Biochemist: How does an antibody grip a glycine-rich loop, which offers much backbone and few side chains, beside helices that mix greasy and charged residues? That is the problem at this site on a bacterial universal stress protein.

The target sequence: MSDIKKILVPVDFSANSDKLIDYAASYAAKFSASLSLLNVIEKPMAYDGFGSAKFEEEMKAVMEGKMGTFMDEYQDKCDIREAKVVIGDTVDTILESAKDYDMIIIGTHGYRGLEKILMGSVAERVVKNSPCPVLVYNPYK

The starting antibody Fv: VH: EVQLVESGGGLIQPGGSLRLSCVVSGFTISDYLMSWIRQAPGKGLEWVSVIYNEAITFYADSVKGRFTISRDSSQNTLYLQMNSLRAEDTAVYYCARQAKGDHAWGQGTLVTVSS VL: DIQMTQSPSPLSASVGDRVTITCQASQDIDNDLNWYQQKPGKAPKLLIHDATTLQAGVPSRFSGSGSGTDFTFTISSLQPEDIATYYCQQSYSPSSTFGGGTKVEIK

This is the structural model for those sequences.
């Protein structure tokens, strides 16, 4: 149980991503664990037949830029071993990646305005199907 | 039936701001690439901006840093926030849905930037 | 950004003439090219996508060809209702730039 060494943190660079990583870093420090960041670029449903390798290259470059800026802020604050941007299905990519990790820390995106909305669909699907423990973080507590 | 309806155009002085809206129906806005294209009076079509999702947007060099594309999927609405407007931004602004073989355009909204 | 160079502009032709418009991309864009027709006061109308594929309901006198950097749009027999400005647009990159347009006029 004390052998949580590698933690996967899916990030989307929304307004709550800083709170998520701050929490994950604090948690990882207690176990002397490393973090790995994952961003998944999800294709729109009607994307089929649209776009080229150039289009995908440019989208990936945008998110790699955002990841780089994020890493510059946090690299000295916690042990981040890996930061990847992947194009694919968000849930499937997270679940496949999770096979190499001891835990997932994932944020909820289901909160809107003052209403409490249940856990976002990505987090629900990850919790249900994960091969490892999942910690769901709510940034509004 | 697919419809795109732009609004929010008008007359504004240089340095001012406007927000354009495009309300869409007959499709879900988040399923498509959505774009703004403009046409200055008597001139050709100029691509302005495209949104893939909330994190991935692209802009023409002429508008970078001044214009922001966004959307509200719950209202099926595309936006263009235009700041620090210049005379050369005077154009009809079209909202467009971009899909392979399934493009759709609105009728445009006129923005005039003049003293 | 990928620059699209369109010629001629303008173009004058007689009814029944074959009209040819060319579009050259500043780099290889495969076949990711659209052709639009725009009549005064109207939004552009997509005629051809993927360089050669006609949209449903578009008359067969319109055609497109080419790949890579050099593309051609043809009206086999110009009709009075074809008076319009024609634009190419690349869809290869997210920055989906247009050619300068070709205004087709009747002599």

Structural biologist: Every structure and outcome here is predicted, not measured, and numbering is sequential along each chain. Initially, heavy-chain Y52, I56 and F58 cover a hydrophobic patch around target M59, while heavy-chain L33 and light-chain S91 meet target F50 in the loop.

Biochemist: What happens with heavy-chain K100Q plus light-chain S91T and Y92K?

Structural biologist: Predicted affinity is about level. Q100 gains a backbone hydrogen bond to target D48, and T91 moves from target F50 to D48. K92 keeps the tyrosine's contact with target K54 but loses S52. Gains and losses may cancel, and the parent sequence stays.

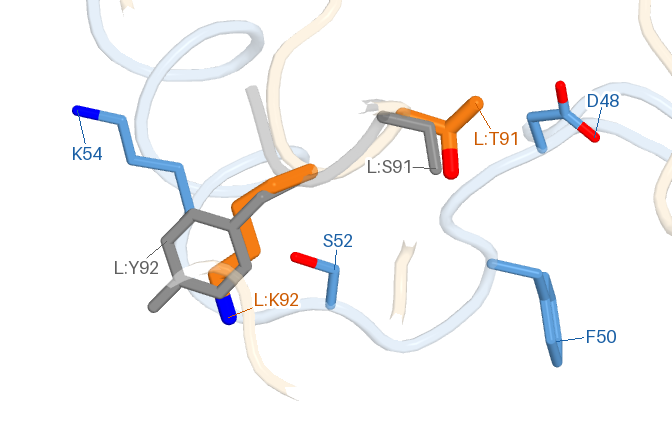
Light-chain Y92K and S91T near target D48, F50, S52 and K54, with old side chains gray, new ones orange and target residues blue. The close-ups each come from a single predicted structure, whose polar contacts are dashed; a bond that most other predictions lack is treated as absent in the text.

Biochemist: And heavy-chain D31E with light-chain S91T and Y92F?

Structural biologist: Again, predicted affinity hardly moves. E31 only grazes the loop, without the backbone bond to target A46. T91 leaves target F50, and F92 retains only target K54. The contacts don't explain why these losses are tolerated.

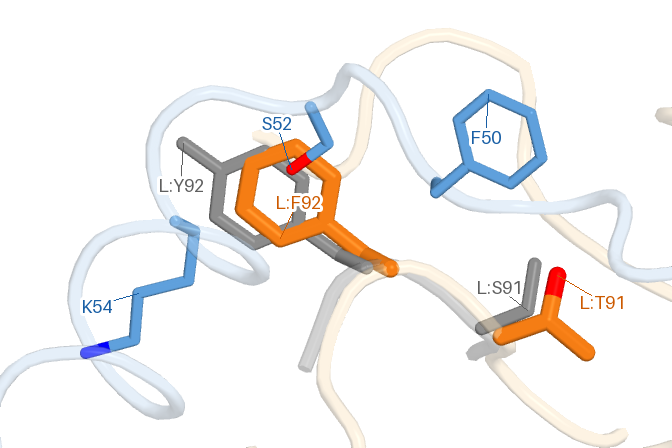
Light-chain Y92F and S91T with target F50, S52 and K54.

Biochemist: What about light-chain D30E alone?

Structural biologist: It leaves predicted affinity essentially unchanged. Neither acidic side chain makes lasting contact with the target.

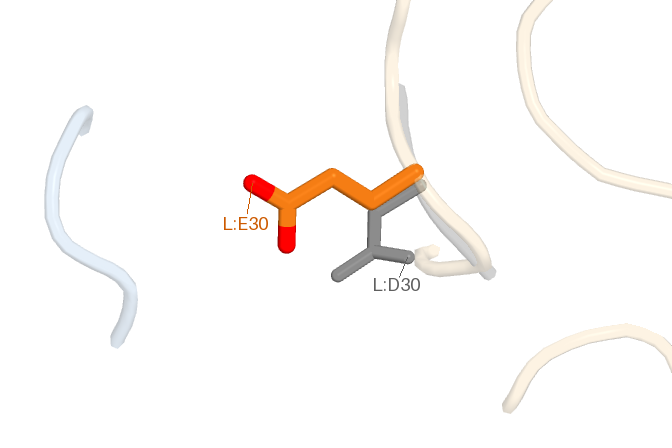
Light-chain D30E, with no target residue near enough to draw.

Biochemist: Suppose we combine heavy-chain F58D and K100R with light-chain Y92W?

Structural biologist: Predicted affinity falls sharply, and the complex cannot be modelled reliably. F58 lay against target E58, M59 and V62, where aspartate would plausibly remove hydrophobic cover and repel the glutamate. Any of the three mutations could be responsible, though.

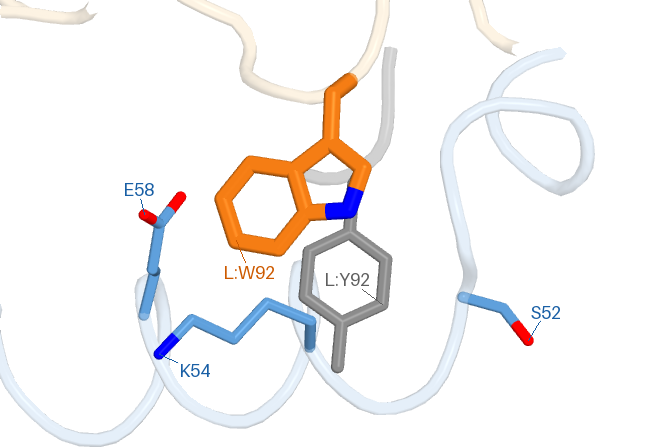
Light-chain Y92W with target S52, K54 and E58.

Biochemist: What does light-chain D32Y do?

Structural biologist: Predicted affinity rises. The aspartate only brushed target S52, whereas tyrosine rests against G49 and S52 and hydrogen-bonds to the backbone of F50, G51 and S52. Glycines leave the backbone exposed, which probably suits a flat ring. Heavy-chain K100 and H103 also gain bonds to the loop, although contacts with target A46 go. This variant becomes the parent sequence.

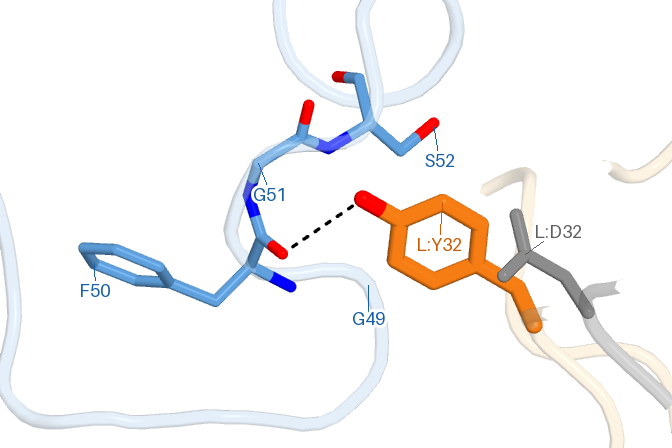
Light-chain D32Y beside target G49, F50, G51 and S52.

Biochemist: And light-chain Y32D together with P94H and S96G?

Structural biologist: There is little change in predicted affinity. D32 gives up the ring's contacts and the antibody shifts, but H94 keeps proline's contacts with target F55 and E58 and adds hydrogen bonds to E58, perhaps compensating. Position 96 stays out of contact. We keep the parent sequence.

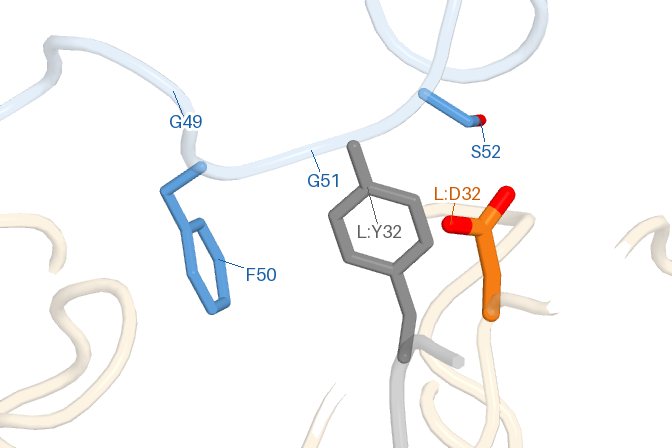
Light-chain Y32D beside target G49, F50, G51 and S52.

Biochemist: What if only the hydroxyl goes, with light-chain Y32F?

Structural biologist: Predicted affinity holds steady. Phenylalanine loses the hydrogen bonds but covers target G49, G51 and S52, suggesting that the ring matters more than its hydroxyl. The parent sequence keeps tyrosine.

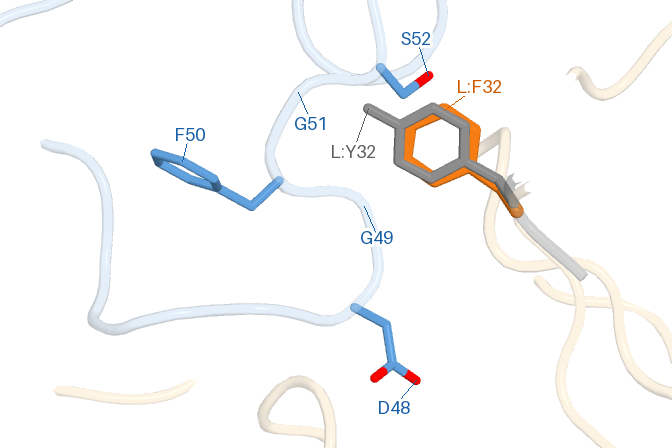
Light-chain Y32F along target D48 through S52.

Biochemist: How about heavy-chain A55S and K100S with light-chain Y32W?

Structural biologist: Predicted affinity is higher. W32 spans target G49 through S52, replacing tyrosine's hydrogen bonds with broader cover. S100 trades lysine's contacts with target Y47, D48 and F50 for hydrogen bonds to the G49 backbone. S55 stays against target M63, and its backbone now bonds to K66 and Y111. Heavy-chain D31 also regains its bond to target A46. This variant cannot apportion the credit, and all three mutations enter the parent sequence.

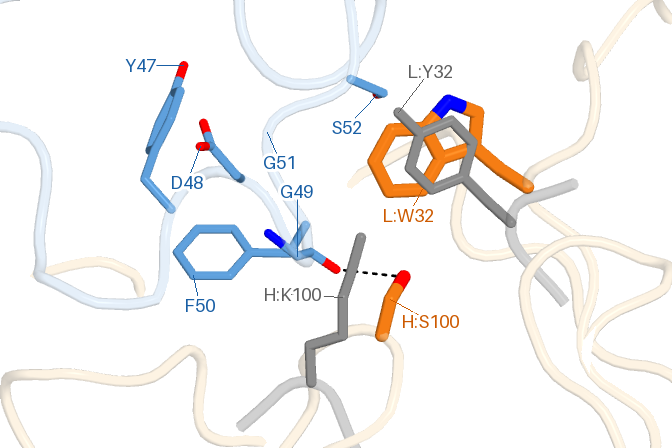
Light-chain Y32W and heavy-chain K100S around target Y47 through S52.

Biochemist: What follows from heavy-chain D31G?

Structural biologist: Predicted affinity falls. Glycine keeps the backbone bond to target A46 and adds one to M45, but loses aspartate's packing against M45. Heavy-chain S100 also loses its bonds to target G49. A more flexible antibody loop may hold the target less well.

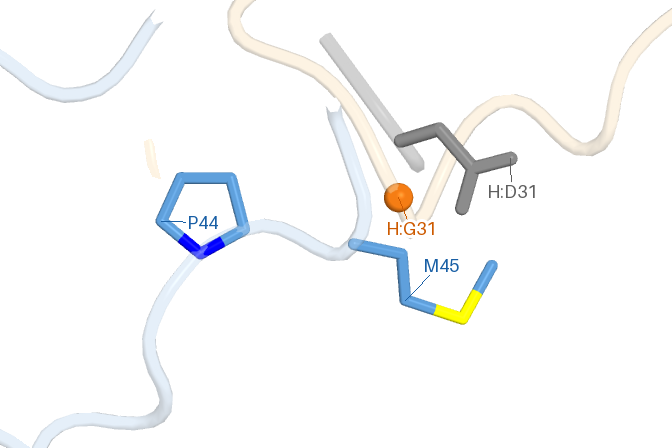
Heavy-chain D31G near target P44 and M45.

Biochemist: And heavy-chain L33F with light-chain Y92D and S93D?

Structural biologist: That variant's predicted affinity is much lower. D92 forms a salt bridge with target K54, and D93 touches the same lysine, but tyrosine's hold on target S52 is gone. F33 adds target Y47 to leucine's F50 and F55, while backbone bonds to target A46 and G49 disappear. An exposed salt bridge may be poor compensation, though no mutation is isolated.

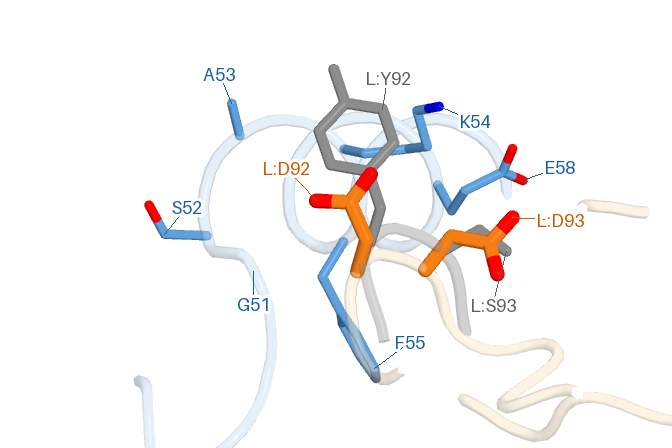
Light-chain Y92D and S93D facing target G51 through F55 and E58.

Biochemist: What about light-chain W32Y by itself?

Structural biologist: Lower predicted affinity results. Tyrosine recovers its hydrogen bonds to the loop but lacks tryptophan's packing against target F50 and G51, and heavy-chain contacts with target A46 vanish. So tryptophan itself helps in this parent sequence, probably through its larger face.

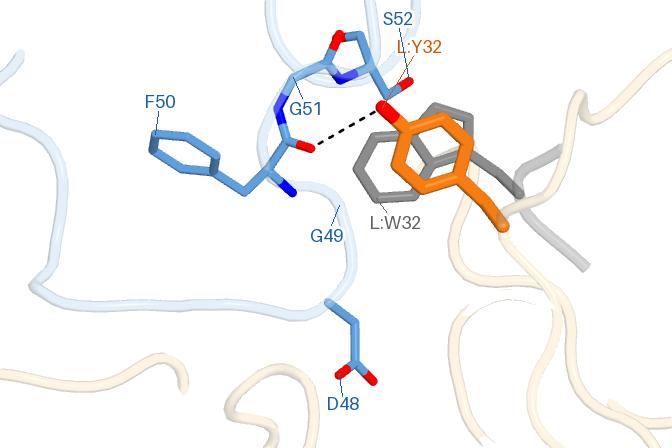
Light-chain W32Y along target D48 through S52.

Biochemist: And heavy-chain S55V?

Structural biologist: Predicted affinity drops. Valine touches target F13, M63 and K66, but the backbone bonds to K66 and Y111 go, as do more distant ones to A46 and G49. A branched side chain may be too bulky for that arrangement.

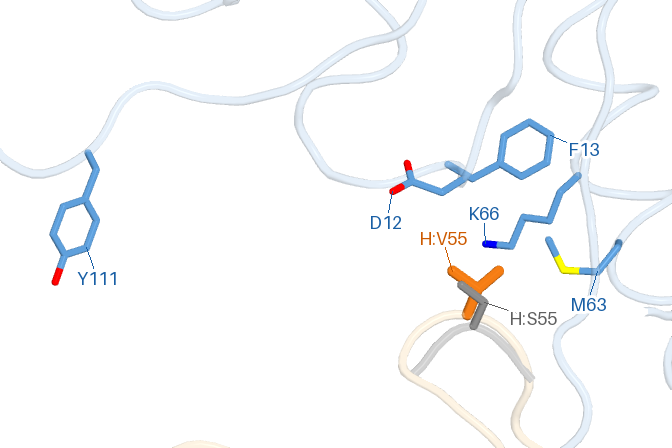
Heavy-chain S55V among target D12, F13, M63, K66 and Y111.

Biochemist: How do heavy-chain Y52F and S55G fare with light-chain W32Y?

Structural biologist: Predicted affinity falls steeply. F52 has no hydroxyl for the backbone of target E42, G55 loses target M63 and Y111, and Y32 touches only target S52. W32Y is unfavorable alone, and the heavy-chain mutations probably add to the cost.

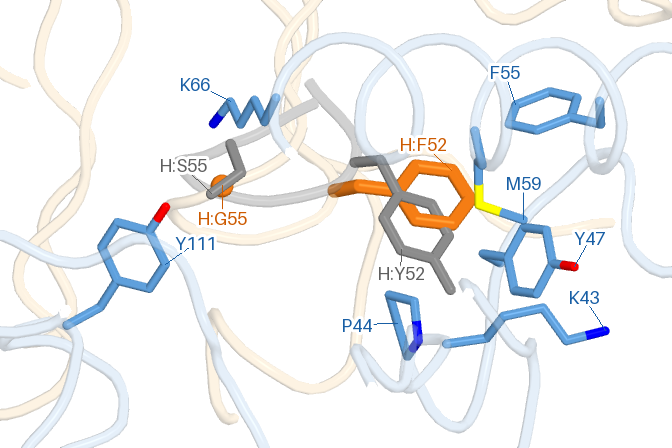
Heavy-chain Y52F and S55G with target K43, P44, Y47, F55, M59, K66 and Y111.

Biochemist: What of heavy-chain S30G, Y52K and E54L?

Structural biologist: Predicted affinity is far lower. K52 still bonds to the backbone of target E42 but loses the ring's contacts with I41, Y47 and F50, so that bond alone seems insufficient. L54 touches target Y111 and E115 without the former backbone bond to Y111, and G30 loses a faint contact with target P44. Their shares are uncertain.

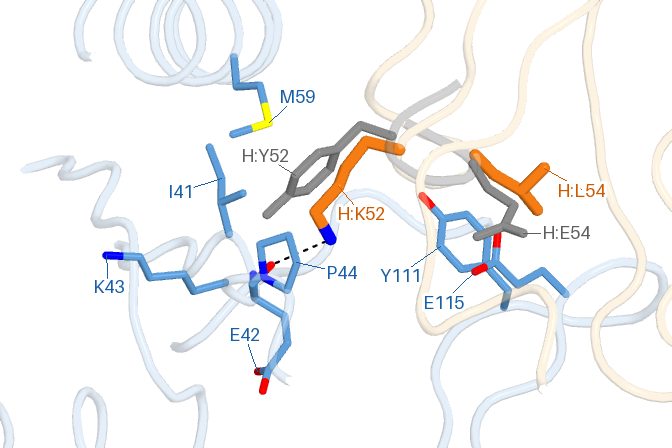
Heavy-chain Y52K and E54L with target I41 through P44, M59, Y111 and E115.

Biochemist: And heavy-chain S30F and Y52F with light-chain S91D?

Structural biologist: Down goes predicted affinity. F30 and D91 only skim the target, like the serines they replace. F52 loses target E42, Y47 and F50, and heavy-chain S100 lets go of target G49. The missing hydroxyl is a plausible cause, but is not isolated.

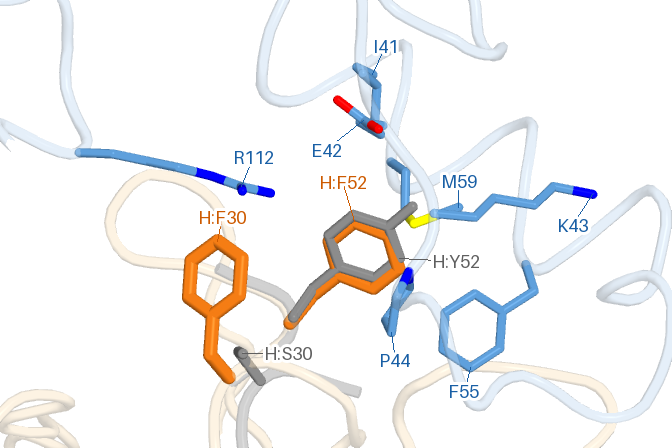
Heavy-chain Y52F and S30F with target I41 through P44, F55, M59 and R112.

Biochemist: What does light-chain Y92R do?

Structural biologist: Predicted affinity falls a long way. Arginine stays against target K54 but loses S52, and heavy-chain S100 loses its bonds to target G49. Charge repulsion is an incomplete explanation, since an earlier variant tolerated lysine here. Tyrosine may matter more in this parent sequence, where the loop is held differently.

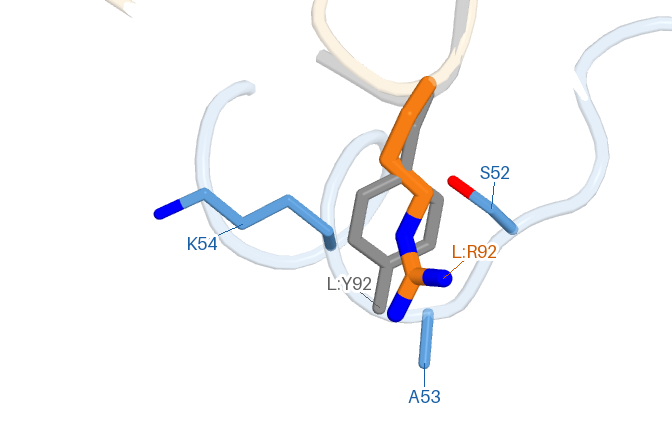
Light-chain Y92R beside target S52, A53 and K54.

Biochemist: Which design is best overall, and what does this target want?

Structural biologist: The best carries heavy-chain A55S and K100S with light-chain D32W. Its predicted affinity is far higher than at the start, and its interface is modelled with confidence.

Its sequence: VH: EVQLVESGGGLIQPGGSLRLSCVVSGFTISDYLMSWIRQAPGKGLEWVSVIYNESITFYADSVKGRFTISRDSSQNTLYLQMNSLRAEDTAVYYCARQASGDHAWGQGTLVTVSS VL: DIQMTQSPSPLSASVGDRVTITCQASQDIDNWLNWYQQKPGKAPKLLIHDATTLQAGVPSRFSGSGSGTDFTFTISSLQPEDIATYYCQQSYSPSSTFGGGTKVEIK

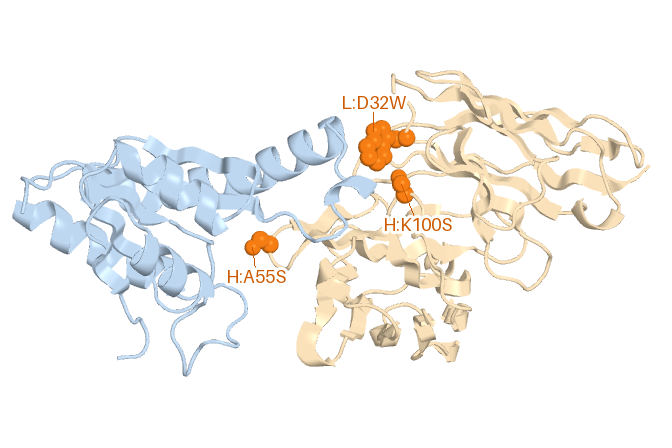
The whole final complex, with the target pale blue, the antibody pale orange and side chains that differ from the start as orange spheres.

The predictions favor a broad aromatic at light-chain 32, preferably tryptophan, across target G49 through S52, with light-chain Y92 against S52 and K54. Heavy-chain D31 and S100 hold the loop's backbone at target A46 and G49, bonds often lost in poorer variants. The hydrophobic patch around target M59 appears to suit heavy-chain Y52, with both ring and hydroxyl, alongside I56 and F58, while a small serine fits at heavy-chain 55.

The predictions argue against glycine at heavy-chain 31, valine at heavy-chain 55 and arginine at light-chain 92. Less certainly, they discourage swapping the other interface aromatics for charged residues, even when a salt bridge forms.